User: Here are the sequences of a phage protein and a nanobody designed against it.

Target, the Laroyevirus head-to-tail stopper (possibly one domain of it): MIRVDFDVISSMVGPDIPPQRLPHAPRVGDEIELAASGDVFTVKTVTWMLPETIHDEAWVMVRLI

Starting nanobody: EVQLVESGGGLVQPGGSLRLSCAASGFDFSEYKMSWVRQAPGKGLEWVSYIARSGRFTNYADSVKGRFTISRDNSKNTLYLQMNSLRAEDTASYYCARSSYYSPSGIVWGQGTLVTVSS

In silico complex, binder last:
């Protein structure tokens, strides 16, 4: 499982997505649908965030539009 | 009960500066994206800026880029908007808003603080 954080650019006020633990990072062009609202977002970028120290784990920032 | 209380509005001359604050209570402030939205007299809502839950990512409307800075202090449960180089068109009621997760039904709004930019 990998920690994925989201920056939902197109949803300036809301709705938003909390950090998720996923089997793999989404890819650019994937669609993410929010079941509660039916909103669909497209993955614009996937950025691997490497920590400054060996004591922390890498995580992924996914920017959605 | 979830509450957002804005403060720091007032009357300021063109070219001046103001700093708005939004005090949050009743929820875990550090878990939510926060936004500023404004409404000019007789106009609709205009989104101004948002800041990610961690404070590491921000975005701005083109009309305010380079003049306004959003920030947050999660230890104080407070959202800020530093407004510099103010113009008459920045006159509006400014609202802070807490995002919702998954659905827009949970968005929380403050009561607003009035900013008037006038000679």
């Amino acid at each position: 499982m990998i920690r994925v954080d989201f920056d939902v650019i197109s949803s300036m006020v809301g709705p938003d997505i909390p950090p998720q633990r996923l089997p793999h990072a989404p890819r650019v062009g994937d669609e993410i649908e929010l079941a509660a609202s039916g909103d669909v977002f497209t993955v614009k970028t996937v950025t691997w965030m490497l920590p400054e120290t060996i004591h922390d784990e890498a995580w992924v920032m996914v920017r959605l539009i | 009960e979830v509450q957002l209380v804005e403060s720091g509005g007032g009357l300021v001359q063109p070219g001046g500066s103001l700093r708005l604050s939004c005090a949050a209570s009743g929820f875990d402030f550090s878990e939510y994206k926060m936004s500023w939205v404004r409404q000019a007299p007789g106009k609709g809502l205009e989104w101004v800026s948002y800041i990610a839950r961690s404070g590491r990512f921000t975005n701005y409307a083109d009309s305010v880029k380079g003049r306004f800075t959003i920030s947050r202090d999660n230890s104080k449960n407070t959202l800020y908007l530093q407004m510099n180089s103010l113009r008459a068109e920045d006159t509006a009621s400014y609202y802070c808003a807490r995002s919702s997760y998954y659905s827009p039904s949970g968005i929380v709004w403050g009561q607003g603080t009035l900013v008037t930019v006038s000679s």

Where do they meet?

Advisor: The site includes a target strand carrying Asp5, Asp7 and Val8, the loop from Ile9 to Pro19, and a strand patch formed by Met49, Trp59 and Met61. The nanobody's CDR2 faces the strands, while CDR1, CDR3 and some framework residues meet the loop. Numbering runs sequentially along each chain, without an antibody scheme. All structures and binding effects here are computed, not measured.

User: Each trial mutates the nanobody and is compared with the incumbent, the best design so far. What does Pro104Ile do in CDR3?

Advisor: It ranks worse. Pro104 rests against target Pro15, whereas isoleucine only grazes Gly14 and Pro15, and nanobody Ile107 loses its contact with Gly14. The compact ring probably fits this loop more closely in the starting design.

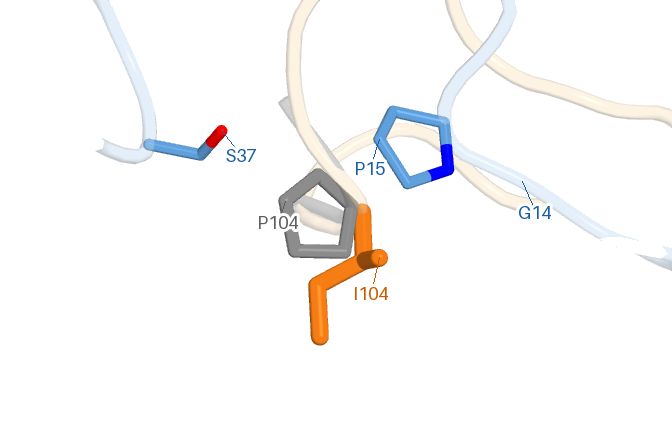
Pro104Ile beside target Gly14 and Pro15, with the old side chain gray, the new one orange and target residues blue. The close-ups each come from a single predicted structure, whose polar contacts are dashed; the discussion ignores those that don't recur across predictions.

User: What about Lys33Arg in CDR1?

Advisor: Predicted affinity is lower. Lys33 hydrogen-bonds to the backbone of target Val8 and Ser11 and lies against Asp16. Arginine keeps the charge but has no reliable modelled placement, so its broader tip may not suit this spot.

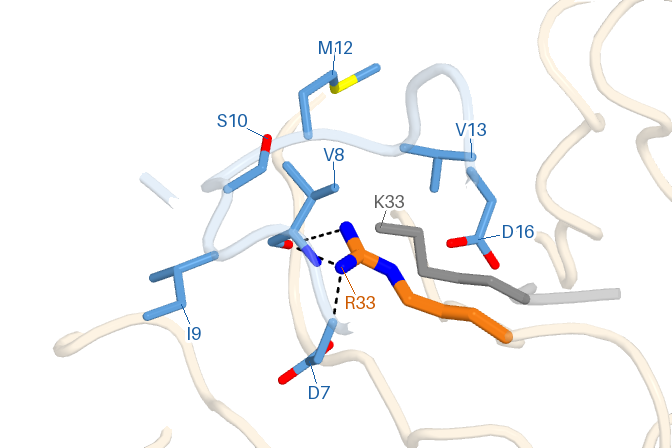
Lys33Arg with target Val8, Met12 and Asp16.

User: And Lys33His?

Advisor: That ranks far worse, again with an uncertain pose. Histidine is shorter and mostly neutral. Together, the two substitutions suggest that the target backbone favors lysine's reach and small charged tip.

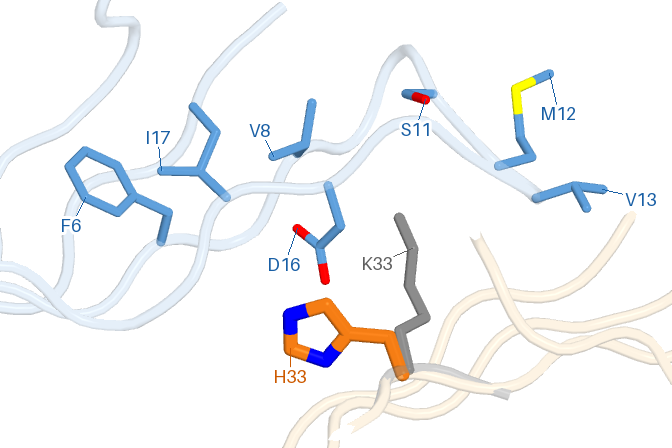
Lys33His laid onto the earlier design's pose, with target Val8, Ser11 and Asp16.

User: How does Ser54Val fare in CDR2?

Advisor: The modelled interface improves. Serine has no lasting contact, while valine meets target Trp59, plausibly covering some of its aromatic surface with a nonpolar side chain. Nanobody Lys33 also gains contact with target Met12. This design becomes the incumbent.

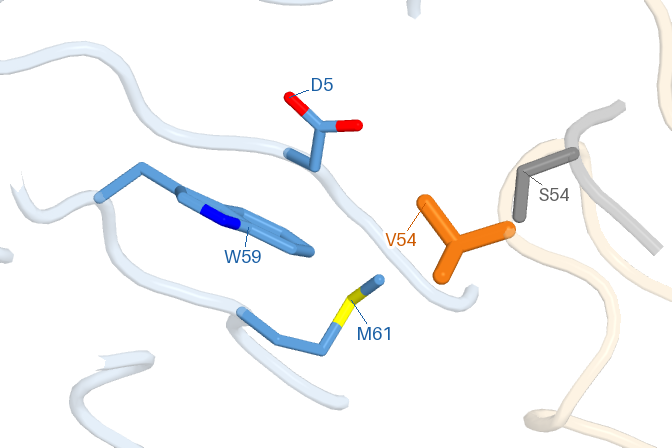
Ser54Val near target Trp59 and Met61.

User: What happens with Ser100Arg in CDR3?

Advisor: It is predicted to be very harmful. Ser100 forms a backbone-to-backbone hydrogen bond with target Asp16, and arginine cannot be placed with confidence. Although a positive charge near aspartate looks attractive, the bulk may disturb this close approach of the main chains.

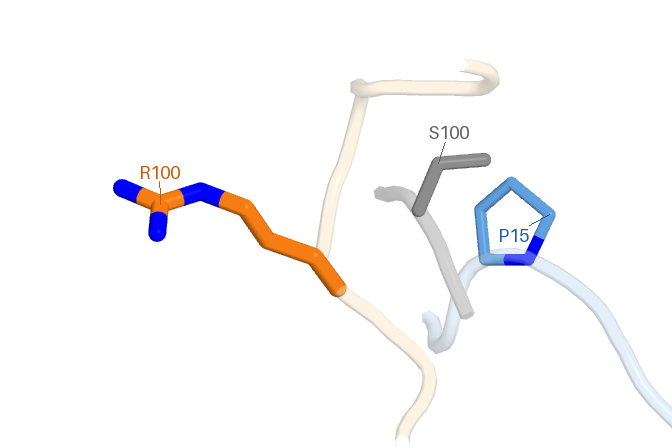
Ser100Arg near target Pro15.

User: Suppose Ala52Leu and Gly55Pro in CDR2 are combined with Pro104Ile.

Advisor: The combination ranks better, and all three mutations pass into the incumbent. Leu52 reaches target Asp7 and Met61, where alanine has no steady contact. Position 55 stays clear of the target, and Ile104 only brushes Gly14 and Pro15. Nanobody Phe57 gains contact with target Trp59 as Val54 loses it, and some packing on target Ile9 and Val13 disappears.

Leucine may fill a gap and proline may stiffen CDR2, but no single mutation can take the credit. Pro104Ile alone ranks worse in the starting design, so it may just be carried along.

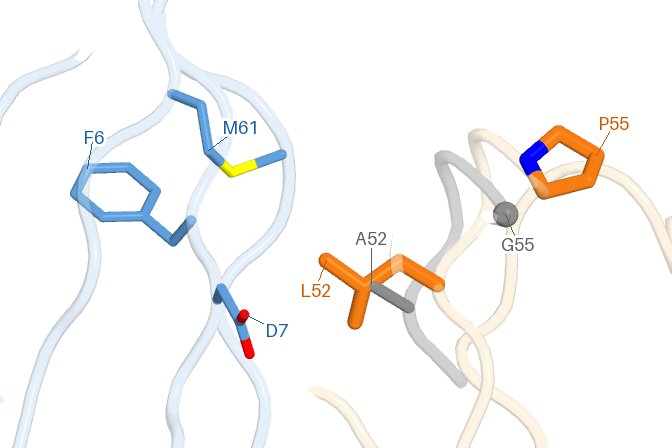
Ala52Leu and Gly55Pro with target Phe6, Asp7 and Met61.

User: Does Ser103Leu in CDR3 change much?

Advisor: The modelled interface deteriorates sharply. Leucine lies against target Pro15, which serine hardly reaches. Elsewhere, nanobody Lys33 gains a salt bridge to target Asp16 but loses its bonds to Val8 and Ser11 and its contact with Met12. The larger side chain may shift the fit, and new contacts, including nanobody Trp47 with target Val13 and nanobody Val54 with target Trp59, do not compensate.

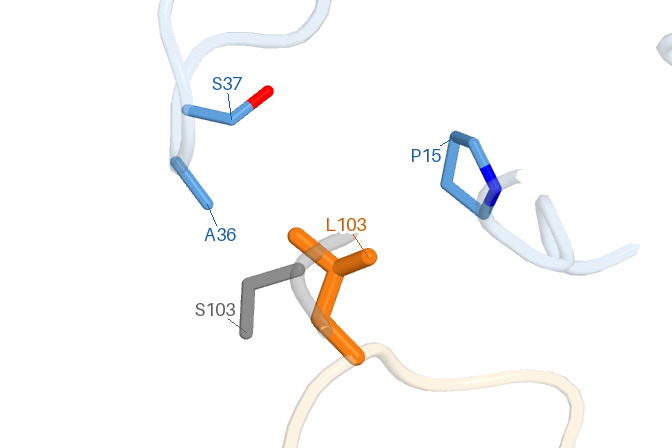
Ser103Leu with target Pro15, Ala36 and Ser37.

User: What about Ile104Val?

Advisor: It is predicted to be harmless, ranking about the same. Both side chains just skim target Gly14 and Pro15, so the extra carbon seems to matter little. The incumbent keeps isoleucine.

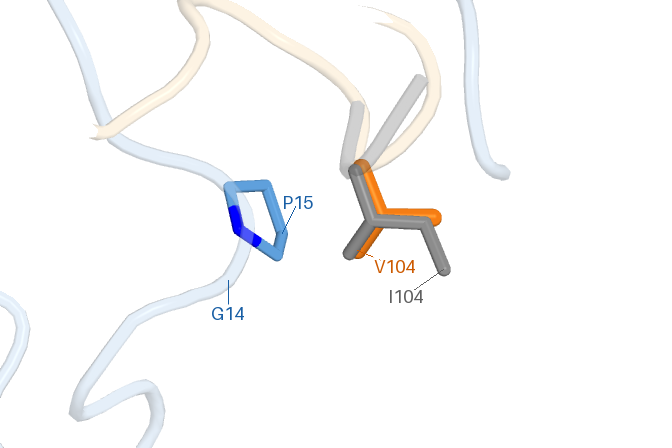
Ile104Val beside target Gly14 and Pro15.

User: And Asn59Gly in CDR2?

Advisor: It ranks lower. Asparagine's faint contact with target Ile9 disappears, and nanobody Phe57 loses target Trp59, although nanobody Ser99 gains a hydrogen bond to target Asp16. Glycine's flexibility might loosen CDR2.

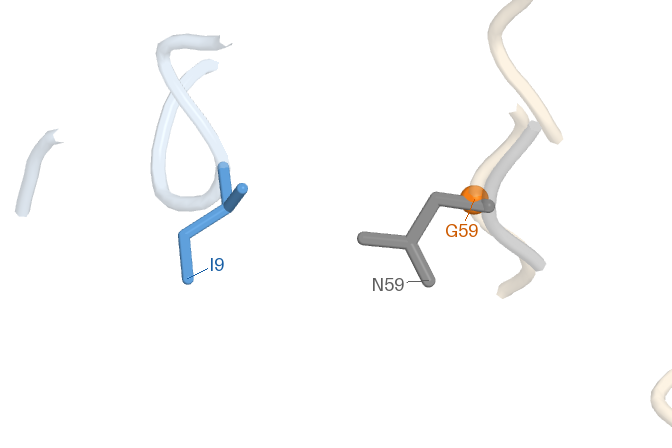
Asn59Gly near target Ile9.

User: How do Leu52Met, Arg53Lys and Phe57Ile do together in CDR2?

Advisor: Predicted affinity is much lower. Met52 keeps target Asp7 but loses Met61. Lys53 still touches target Pro19 but lacks arginine's salt bridge to Asp5. Ile57 reaches only Met61, where phenylalanine also covers Met49 and Trp59. Nanobody Lys33 and Tyr50 lose contacts too. These conservative-looking swaps thin the interface in several places, and this trial cannot divide the blame.

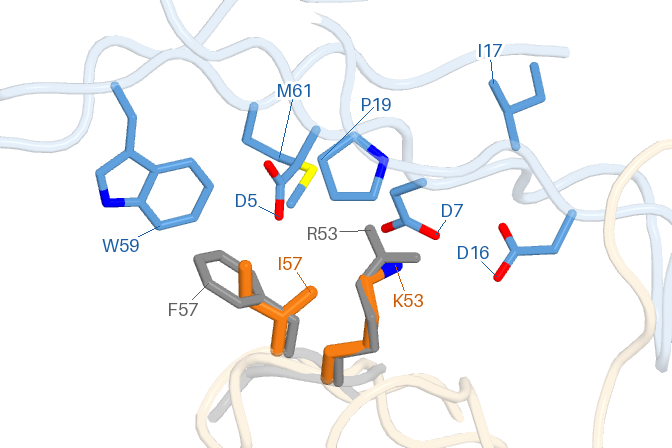
Phe57Ile and Arg53Lys with target Asp5, Pro19, Trp59 and Met61.

User: What does Arg53His do by itself?

Advisor: It ranks worse. Histidine touches and hydrogen-bonds to target Asp5, but the salt bridge and the contact with Pro19 are gone. A long, charged side chain probably serves better beside this acidic residue.

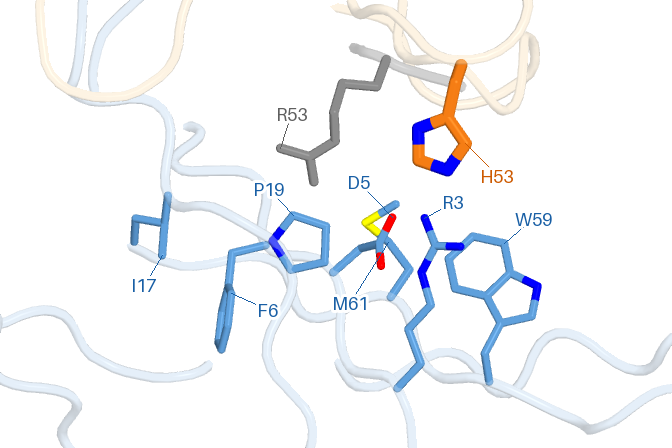
Arg53His with target Asp5 and Pro19.

User: What about Asn59Thr?

Advisor: The mutation is predicted to be harmful. It trades a marginal contact with target Ile9 for one with Asp7, which hardly explains the result. Since glycine also ranks lower, asparagine may support the local shape of CDR2.

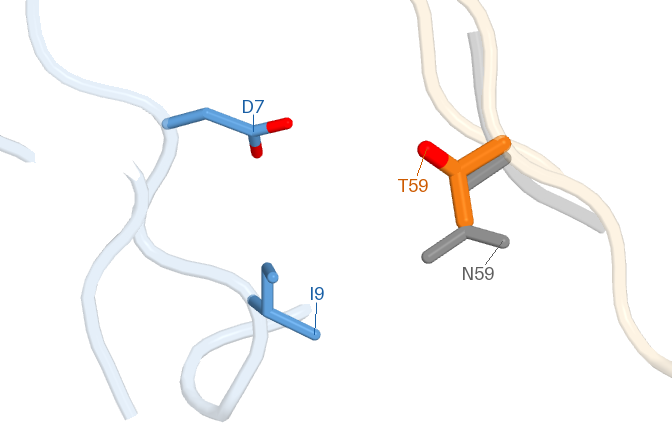
Asn59Thr near target Asp7 and Ile9.

User: How does Ser99Ile fare in CDR3?

Advisor: It ranks far higher and becomes the incumbent. Serine only grazes target Val13 and Asp16, whereas isoleucine sits against Pro15 and Asp16, probably filling space along the loop. Nanobody Trp47 gains contact with target Val13.

Nanobody Lys33 gives up target Val8, Ser11 and Met12, and hydrogen-bonds instead to Asp16 and the backbone of Gly14. Ser103Leu costs the same old contacts, so losing them does not by itself decide the outcome.

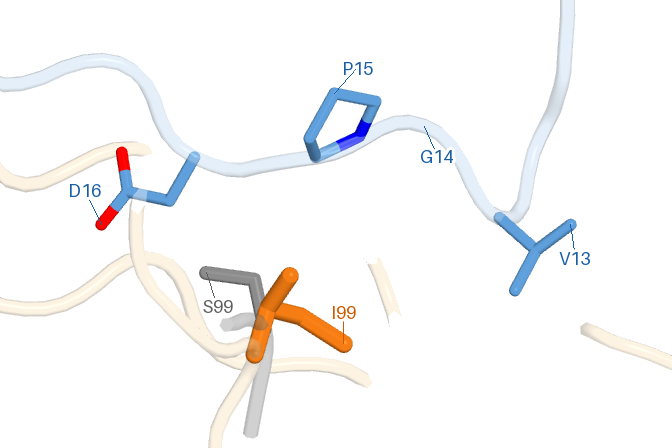
Ser99Ile with target Val13, Gly14, Pro15 and Asp16.

User: What if Tyr50Thr and Phe57Val in CDR2 come with Ser100Thr?

Advisor: The modelled interface deteriorates greatly, and none of the new residues has a dependable pose. In the incumbent, Tyr50 hydrogen-bonds to target Asp7 and the Val8 backbone and touches Met12. Phe57 covers the patch around target Trp59, and Ser100 pairs with the Asp16 backbone. Removing two aromatic rings plausibly costs much packing, but the individual effects are unresolved.

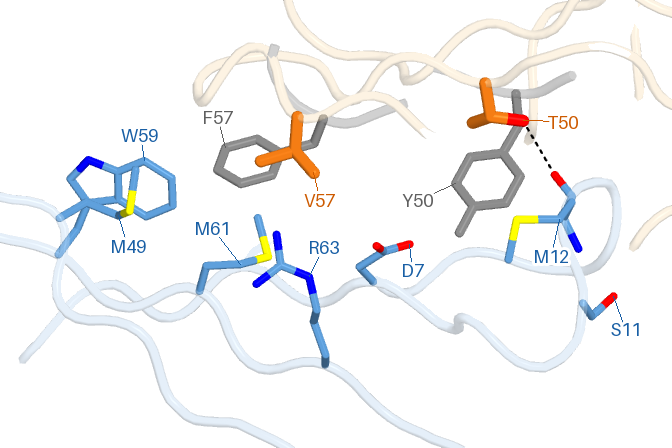
Tyr50Thr and Phe57Val with target Asp7, Met12, Met49, Trp59 and Met61.

User: And Leu52Thr?

Advisor: That ranks far lower. Threonine keeps target Asp7 but no longer reaches Met61. Nanobody Phe57 loses target Trp59 and picks up Arg63, while nanobody Trp47 loses target Met12. Leucine's nonpolar bulk and shape seem to matter, since methionine also misses Met61 in the earlier combination.

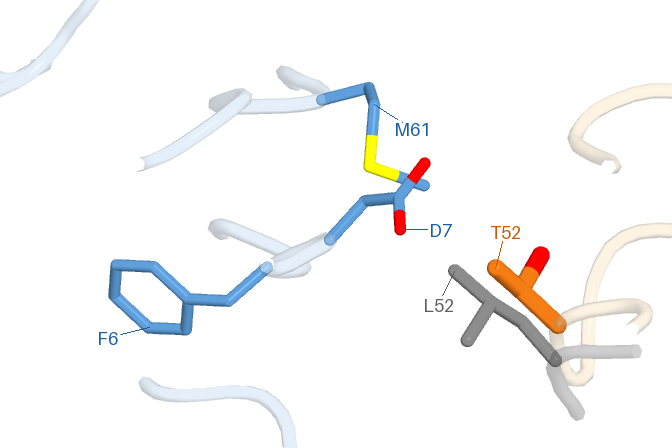
Leu52Thr with target Asp7 and Met61.

User: What does Phe57Ile do alone?

Advisor: Predicted affinity is lower. Isoleucine retains target Met61 but gives up Met49 and Trp59, and nanobody Leu52 also loses Met61. Being hydrophobic appears insufficient here: the broad ring spans the patch and may help seat its neighbor.

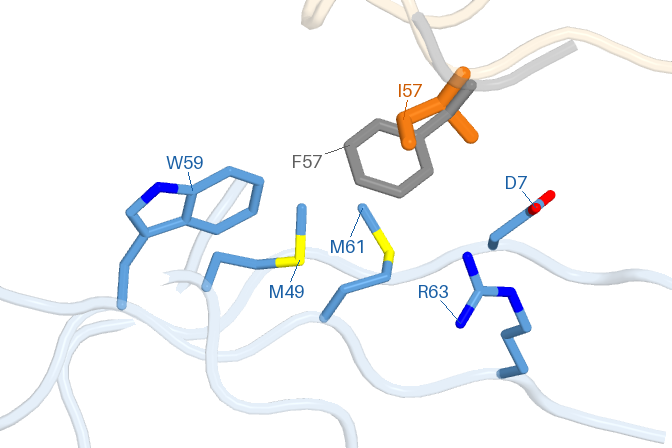
Phe57Ile with target Met49, Trp59 and Met61.

User: Which design comes out best overall?

Advisor: The one carrying Ala52Leu, Ser54Val, Gly55Pro, Ser99Ile and Pro104Ile. It ranks far better than the start and has a confidently predicted interface, though whether it really binds is unknown.

Final nanobody: EVQLVESGGGLVQPGGSLRLSCAASGFDFSEYKMSWVRQAPGKGLEWVSYILRVPRFTNYADSVKGRFTISRDNSKNTLYLQMNSLRAEDTASYYCARISYYSISGIVWGQGTLVTVSS

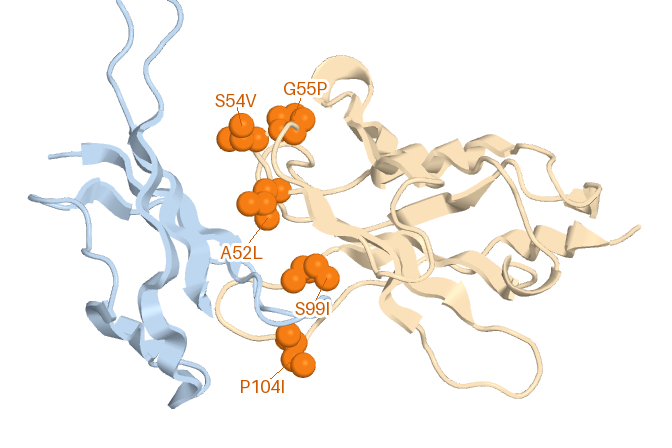
The final complex, with the target pale blue, the nanobody pale orange and side chains that differ from the start shown as orange spheres.

User: So what does this target want from a binder?

Advisor: The predictions favor nonpolar cover over the target's Met49, Trp59 and Met61, supplied by leucine at nanobody position 52, valine at 54 and an aromatic ring at 57. Beside these, they favor the long, positive Arg53, which in the final model pairs with target Asp16 rather than Asp5. Nanobody Tyr50 hydrogen-bonds to target Asp7, and Trp47 covers target Met12 and Val13, though neither is tested alone.

Along the target loop, they favor lysine at nanobody position 33 and the nonpolar bulk of isoleucine at 99. Nanobody Ser100 and Tyr102 pair with the backbone of target Asp16, while Tyr101 and Tyr102 lie against target Pro18. Position 104 takes isoleucine or valine about equally.

The predictions argue against bulky replacements for the nanobody's Ser100 and Ser103, shrinking Leu52 or Phe57, and exchanging Lys33, Arg53 or Asn59 for the alternatives tried, even where the chemistry looks similar.